# Varying a minibinder against a bacterial polyketide cyclase / dehydrase

The target was a bacterial protein of the polyketide cyclase / dehydrase and lipid transport family.

Target sequence: MPSTHAAQNEGEIVGGAPILDIVDETFIRASRHDLAAAVRERWPSWWPSLTLEVYMDRGWDGMRWTVTGDVVGSAEIWLEEHAPGVLLHHYLRADPTRRGSAYEPRALGKSHRAQRQIARLRRRHVRAWKRIAWSLKDELESDARQHR

Starting binder: MRRRRKSRYFIMAILDEEGNPIAYTFLAENEKGEPTIDTILLSYDEGQPLYTPPVEVTEEEFERKKREAEERQ

Predicted complex (target, then binder):
Amino acid sequence: MPSTHAAQNEGEIVGGAPILDIVDETFIRASRHDLAAAVRERWPSWWPSLTLEVYMDRGWDGMRWTVTGDVVGSAEIWLEEHAPGVLLHHYLRADPTRRGSAYEPRALGKSHRAQRQIARLRRRHVRAWKRIAWSLKDELESDARQHR
Amino acid sequence: MRRRRKSRYFIMAILDEEGNPIAYTFLAENEKGEPTIDTILLSYDEGQPLYTPPVEVTEEEFERKKREAEERQ
């Protein structure tokens, strides 16, 4: 009887789940072409306290970055056609860094203090993204109405 | 007086849902604590990527893995 759960460990990288696992969806009533252009033009300015390096440019589908700074990990924007507009997806999968390092993950205990620090960091990143996403939404939806 | 810090080397992996590497990010910290970052893309997999935290490695492993990744690119 063949096993359907034969685990393959060669080439597998073992690691834990990211401490920050942020997912956001924002609906924007505009064309994906216009949203993709705005993302490409503006993304270098969105996270001044982080360094993002593009590792995959998906064109009109989105973009993927490696992230360093206050957190280390990966970020993504995915643009899903969702008539009559676009669903803007954002992902941040990252760990907080140690003081004085932009990329060494901080060893965090399970104390209430550590959990509060994680929650505060998460809220900061969530708020920063919401500001960006809503600004895009307001501008692009305003432009779309002018051309109707 | 020796104020040199040892350089430090880390590798972070971005994987597809099956655990295959999509990209490796090579992170190094020089003797002044300044980071260098180099990400090498290995696959154009469009599925939702998984992530592993940076793991500290030796300089020898860092350079070998980086060369290996560059050859696969």

Every structure and effect on binding was predicted by a model, and none was measured.

## 1. Pro49Trp

Pro49, in a binder loop, lay against target Arg64 and made a backbone hydrogen bond to target Arg93. With tryptophan there, the model found the variant more likely to bind, and it became the parent. Trp49 kept both contacts, reached target Ser74, Ala75, Glu76 and Tyr91, and hydrogen-bonded to Glu76. The large ring probably helped by covering more of the target's sheet.

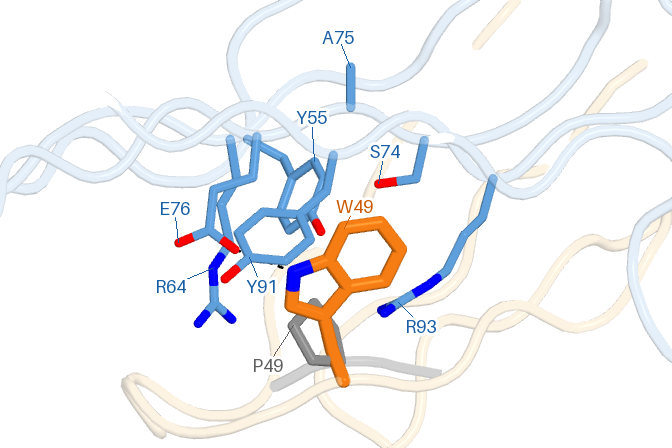
Pro49Trp, old side chain gray and new orange, with target residues including Arg64, Glu76 and Arg93 in blue. These views use one predicted model apiece and draw its polar contacts as dashes; some don't hold up in repeat predictions, and the text doesn't count them.

## 2. Leu50Ser + Thr52Leu

On binder strand 4, Leu50 had no lasting target contact and Thr52 grazed target Ile13. The pair made predicted binding more likely and was carried forward. Ser50 also stayed free, and Leu52 only brushed target Ile13 and Val14, so the contacts did not explain the gain.

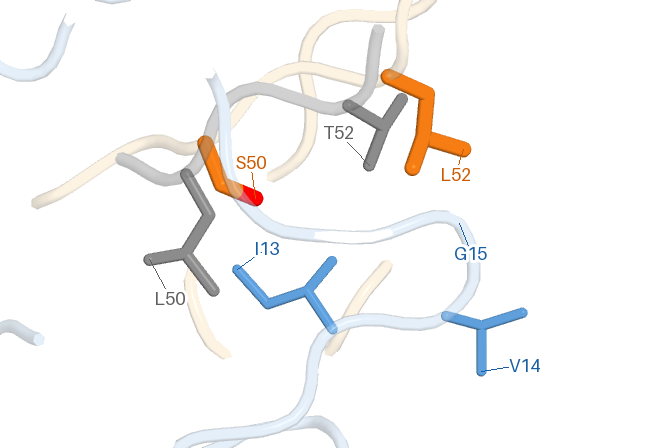
Leu50Ser + Thr52Leu with target Ile13, Val14 and Gly15.

## 3. Leu41Gln + Gly47Glu + Trp49Pro

Leu41, on binder strand 3, skimmed target Tyr55 and Met56. In the binder loop, the Gly47 backbone bonded to target Arg64, and Trp49 covered the patch around target Glu76. This variant was less likely to bind, by the model. Gln41 settled against Tyr55 and Glu47 kept the backbone bond, but Pro49 touched only Arg64. Losing the ring was a plausible cause, though not one tested separately.

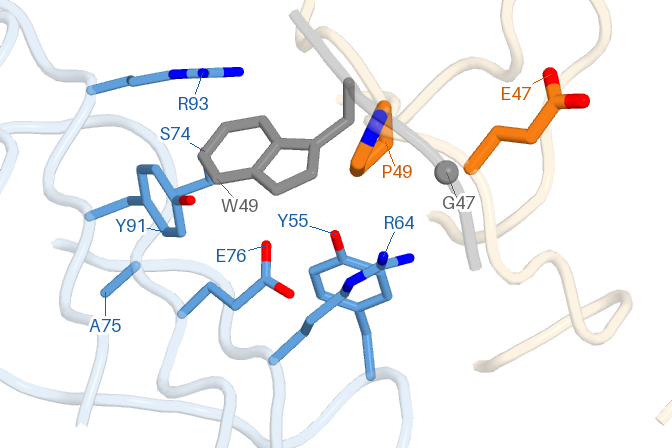
Gly47Glu + Trp49Pro with target Arg64, Glu76 and Arg93.

## 4. Met12Tyr + Ile37Ser + Tyr44Phe

On the binder's sheet, Met12 touched target Thr66 and Gly73, and Ile37 touched target Glu53 and Thr68. Binder loop residue Tyr44 met target Met56 and bonded to the target's Asp57 backbone. The model judged the variant far less likely to bind. The binder shifted, and although Tyr12 bonded to the Gly73 backbone, Ser37 and Phe44 held no stable contacts. Extra bulk at 12, lost packing at 37 and the missing hydroxyl at 44 could each have contributed.

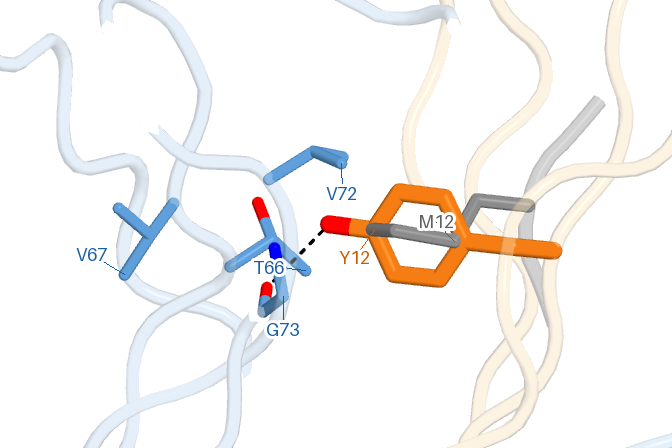
Met12Tyr with target Thr66, Val67, Val72 and Gly73.

## 5. Asp45Glu

Binder loop residue Asp45 hydrogen-bonded to target Arg64 through its backbone. Lengthening it left predicted binding about as likely, and the parent stayed. The bond survived, as suited a main-chain contact. Links from binder Tyr44 to target Asp57 and from binder Glu46 to target Arg58 disappeared at no apparent cost.

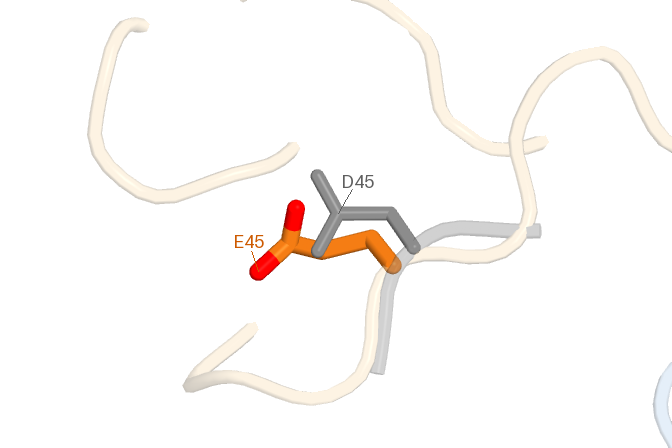
Asp45Glu, with no target residue near enough to draw.

## 6. Leu41Val

Binder Leu41 had only glancing contact with target Tyr55 and Met56. By the model, the valine variant was about as likely to bind as the parent, and it was not kept. Val41 rested on Tyr55 and binder Pro53 reached target Pro105, while binder Tyr44 lost its bond to target Asp57. These small differences may have cancelled.

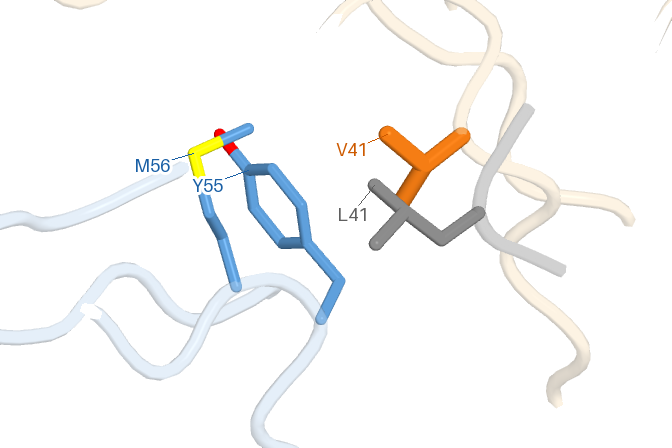
Leu41Val with target Tyr55 and Met56.

## 7. Arg8Glu + Gln48Arg

Arg8, on binder strand 1, formed a salt bridge with target Glu104, and binder loop residue Gln48 grazed target Arg93. Binding became far less likely in the prediction. Neither new residue held a contact, and the binder moved, losing packing against target Ser74, Tyr103 and Glu104. Each new side chain carried the same charge as the former partner, so repulsion at either site was a reasonable explanation.

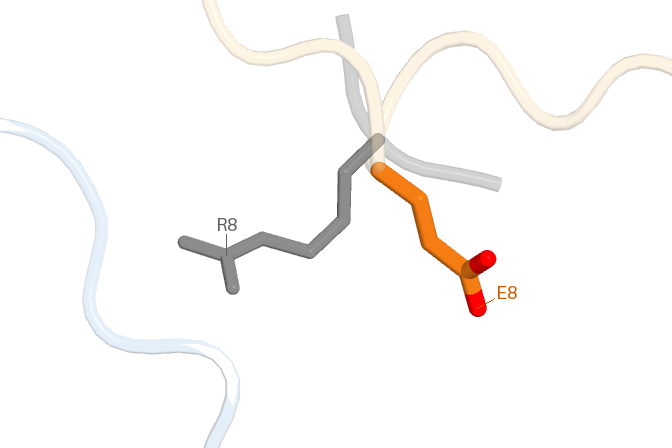
Arg8Glu, with the old binder laid onto the new pose and no target residue near enough to draw.

## 8. Glu17Asp

Glu17 sat in a binder loop without a persistent target contact. The model saw essentially no difference in the likelihood of binding, and the parent was retained. Asp17 made no contact either, so shortening this acid probably left the interface alone.

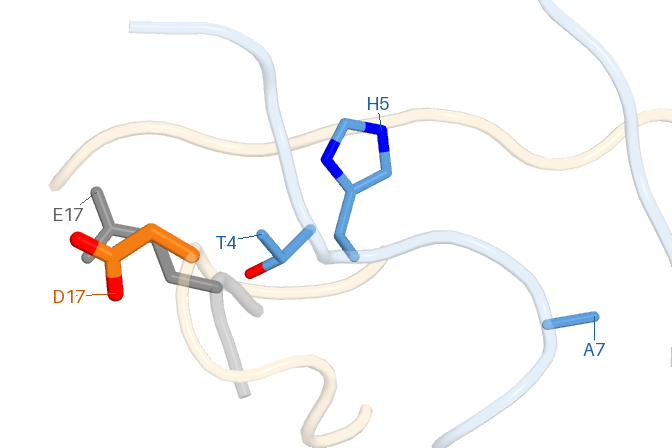
Glu17Asp with target Thr4, His5 and Ala7.

## 9. Glu46Gln + Trp49Glu

Binder Glu46 formed a salt bridge with target Arg58, lay near target Asp61 and made a backbone bond to target Arg64. Binder Trp49 lay across the target's sheet, bonded to its Glu76. The resulting variant was predicted to be less likely to bind. Gln46 held only a hydrogen bond to Arg58. Glu49 paired with Arg64 and bonded to target Tyr55 and Ser74, but sat near the acidic Glu76. The new polar contacts may not have repaid that repulsion and the lost packing.

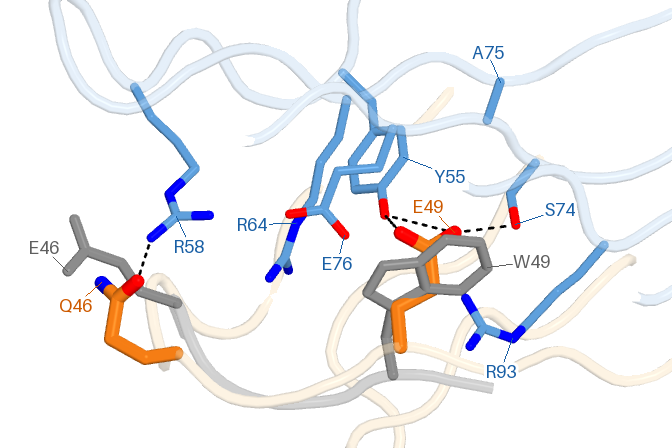
Glu46Gln + Trp49Glu with target Arg58, Arg64 and Glu76.

## 10. Ser7Pro + Glu29Val + Trp49Pro

In the binder, loop residue Ser7 had no regular partner, Glu29 on strand 2 brushed target Tyr103, and Trp49 spanned target Arg64, Glu76 and Arg93. The model rated this combination less likely to bind. Val29 leaned on Tyr103, but Pro49 kept only Arg64, and binder Thr25 and Ile37 left target Thr66 and Thr68, respectively. Variant 3 showed the same losses, suggesting that their shared Trp49Pro was costly in this parent.

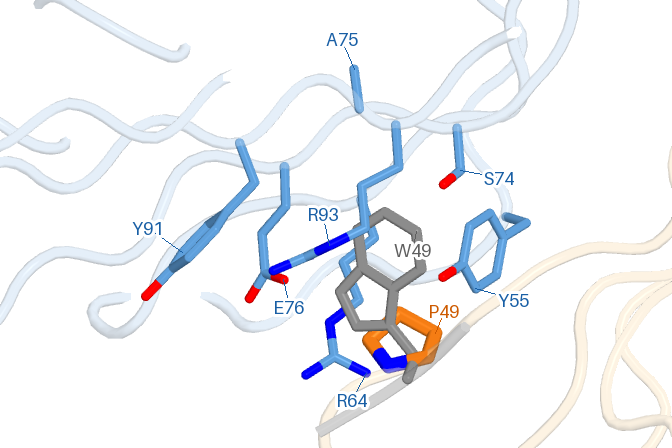
Trp49Pro with target Arg64, Ser74, Glu76 and Arg93.

## 11. Thr25Asn + Ile37Asn

Thr25, on binder strand 2, touched target Thr66, while Ile37, on strand 3, touched target Glu53 and Thr68. Predicted binding was neither more nor less likely, and the changes were dropped. Asn25 hydrogen-bonded to Thr66 and Asn37 to Thr68. These threonines apparently accepted polar partners as well as nonpolar packing.

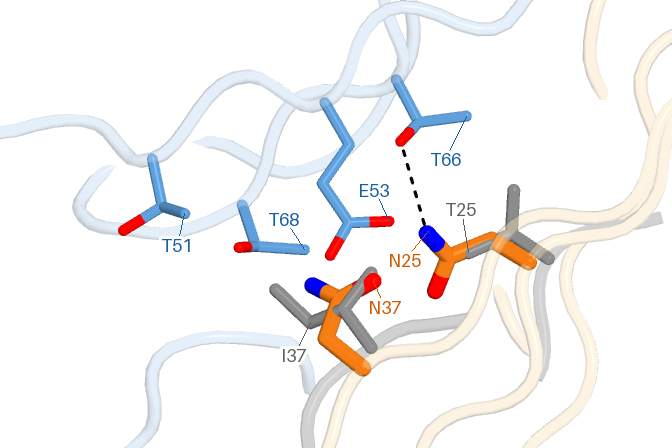
Thr25Asn + Ile37Asn with target Glu53, Thr66 and Thr68.

## 12. Leu41Phe + Glu46Ala

Binder Leu41 lightly touched target Tyr55 and Met56, and binder Glu46 paired with target Arg58. This variant came out far less likely to bind in the model. Phe41 met Met56, while Ala46 kept only its backbone bond to target Arg64. Binder Tyr44 lost target Met56 and Asp57, and binder Asp45 lost Arg64. The bulky ring, the missing acid or both may have unseated the loop.

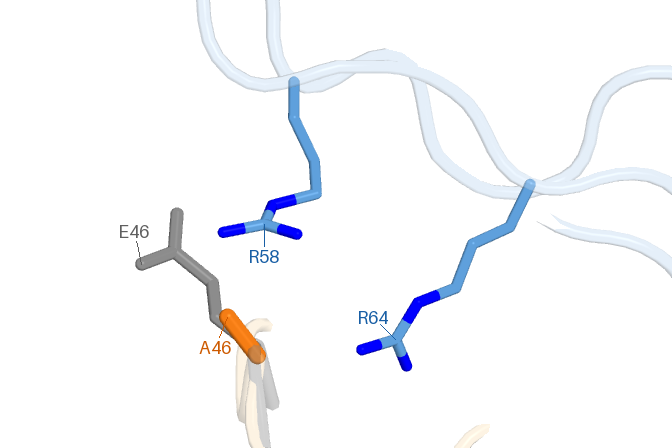
Glu46Ala with target Arg58 and Arg64.

## 13. Ala28Met

Ala28, on binder strand 2, scarcely reached target Tyr103. The modelled likelihood of binding held level, so the parent remained. Met28 made the same marginal contact, suggesting that its extra length found nothing to pack against.

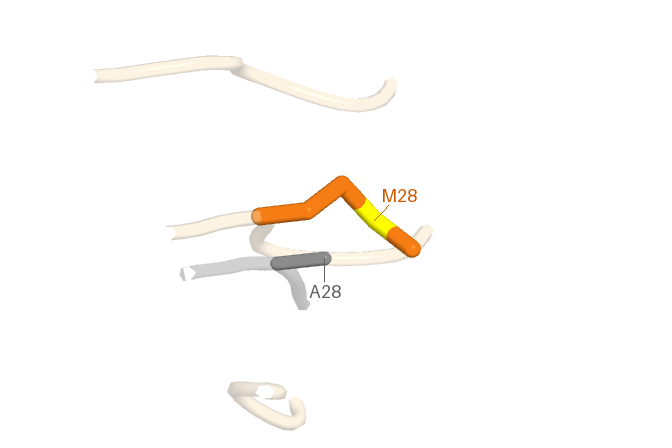
Ala28Met, with no target residue close enough to show.

## 14. Thr25Leu + Leu41Gln + Val55Lys

Binder Thr25 rested on target Thr66, binder Leu41 skimmed target Tyr55 and Met56, and Val55, on binder strand 5, had no lasting contact. Together the changes made the variant more likely to bind, by the model, and it became the parent. Leu25 stayed on Thr66, Gln41 lay against Tyr55, and Lys55 remained free. Binder Ile14 also reached Thr66, and binder Thr39 gained a backbone bond to target Glu53. The two sheets may have fitted better, but no single change could be credited.

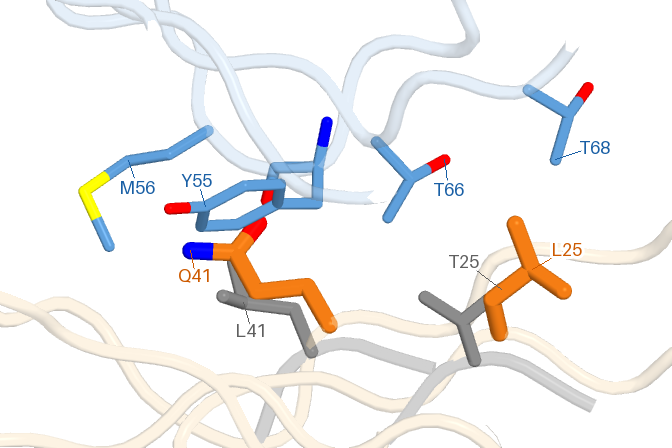
Thr25Leu + Leu41Gln with target Tyr55, Met56, Thr66 and Thr68.

## 15. Glu46Asp + Gln48Pro + Trp49Pro

In the new parent's loop, Glu46 touched target Arg58 and Arg64, Gln48 touched target His5, and Trp49 still covered the patch around target Glu76. The model put the variant about level with the parent, which stayed. Asp46 kept its backbone bond to Arg64, Pro48 had no partner, and Pro49 held Arg64 and a backbone bond to target Arg93. The contacts did not explain why losing so much packing was tolerated.

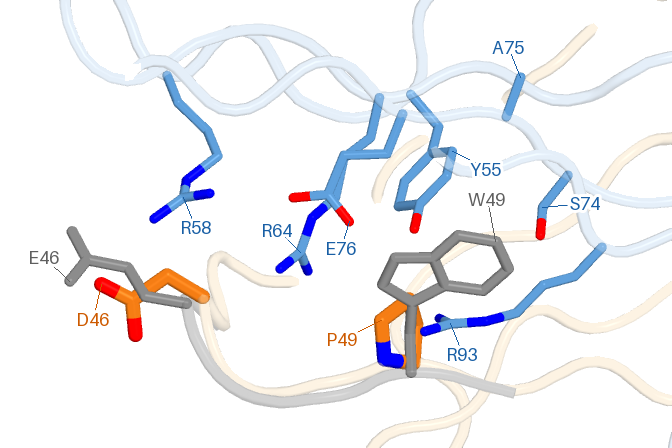
Glu46Asp + Trp49Pro with target Arg58, Arg64, Glu76 and Arg93.

## 16. Leu27Ile + Trp49Pro

Leu27, on binder strand 2, lay against target Tyr103, and binder Trp49 contacted target Arg64, Ser74, Ala75, Glu76 and Arg93. By the model, this variant was more likely to bind, and both changes were carried forward. Ile27 stayed on Tyr103, now joined by binder Pro35, while Pro49 touched only Arg64. The β-branched isoleucine may have suited the strand and improved the fit around Tyr103, although it was not tested alone. Tryptophan was evidently dispensable in this setting.

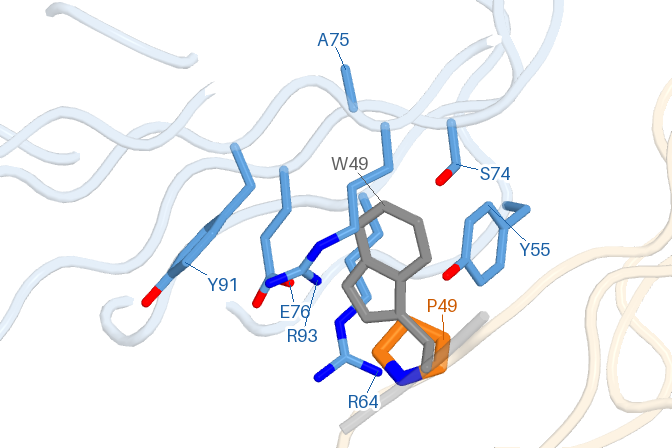
Trp49Pro with target Arg64, Glu76, Tyr91 and Arg93.

## 17. Phe10Asn + Gly47Asp

Phe10, on binder strand 1, pressed against target Tyr103 and Glu104, and the binder's Gly47 backbone bonded to target Arg64. The predicted likelihood of binding fell sharply. The model could not place the binder reliably, so no new contacts could be read. Lost aromatic packing or a loop strained without its glycine were possible causes.

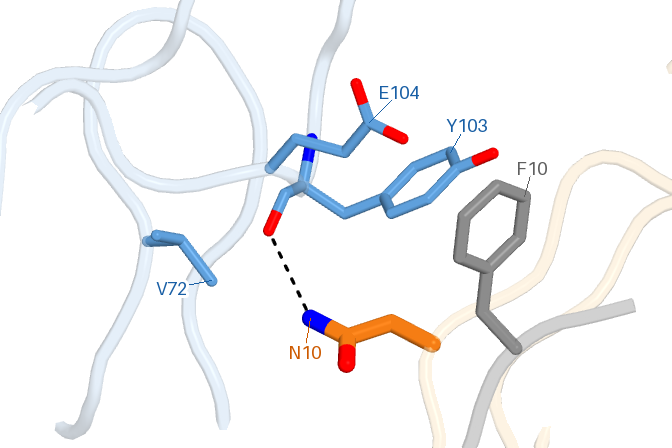
Phe10Asn with target Val72, Tyr103 and Glu104.

## 18. Ala23Met + Ile27Val

On binder strand 2, Ala23 touched target Tyr55 and Ile27 touched target Tyr103. The pair left the variant less likely to bind, according to the model. Both contacts persisted and Met23 also reached target Thr66, but binder Ile14 lost Thr66 and binder Ile37 lost target Thr68. Methionine may have crowded the sheet, or valine may have covered Tyr103 less fully.

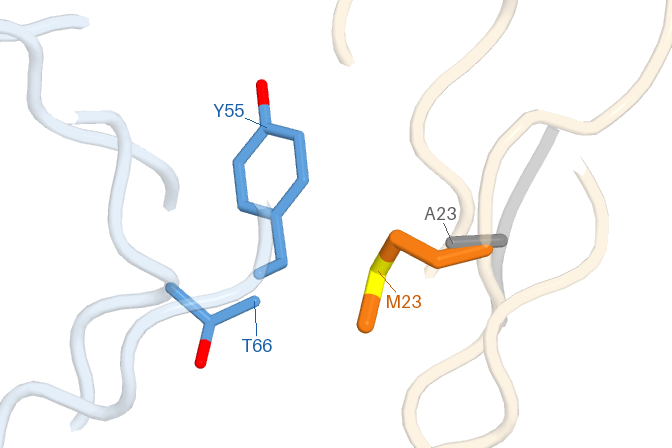
Ala23Met with target Tyr55 and Thr66, the old binder laid onto the new pose.

## The final design and what the predictions favored

Variant 16 was the best design, with a confidently predicted interface, and the model found it far more likely to bind than the start. It carried Thr25Leu + Leu27Ile + Leu41Gln + Leu50Ser + Thr52Leu + Val55Lys, with position 49 back at proline.

Final binder: MRRRRKSRYFIMAILDEEGNPIAYLFIAENEKGEPTIDTIQLSYDEGQPSYLPPKEVTEEEFERKKREAEERQ

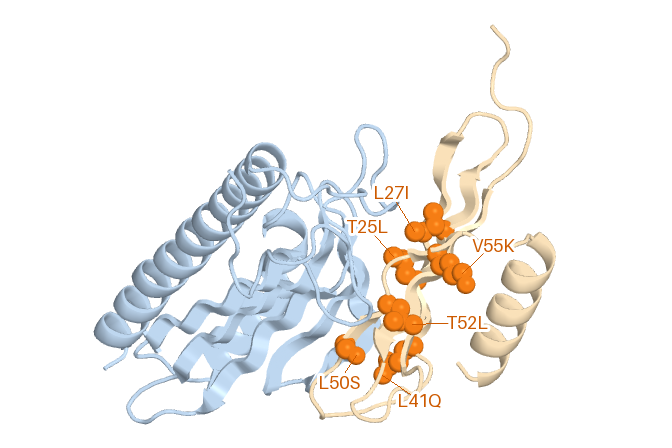
The final complex, with the target pale blue, the binder pale orange and side chains that differ from the start as orange spheres.

The predictions favored a largely nonpolar binder face over target Tyr55, Thr66 and Thr68, built from Met12, Ile14, a small Ala23, Leu25 and Ile37. Binder Thr39 and Gln41 added hydrogen bonds, and asparagines able to bond the target's threonines were tolerated at 25 and 37. Around target Tyr103, the favored binder residues were aromatic Phe10 and aliphatic Ile27 and Pro35, with a positive Arg8 facing target Glu104. Binder Tyr51, never varied, packed against target Pro18 and Arg93 and bonded to target Asp95.

Binder positions 45 to 47 held target Arg64 through backbone bonds, so loop shape probably mattered there. Tryptophan at 49 helped the starting binder but was unnecessary in the final one.

The changes to avoid appeared only in combinations, leaving individual blame uncertain. The predictions most disfavored variants that put like charges opposite target Glu104 and Arg93, replaced binder Phe10 and Gly47 with polar residues, or added aromatic bulk at binder position 12 or 41 while trimming other contacting side chains.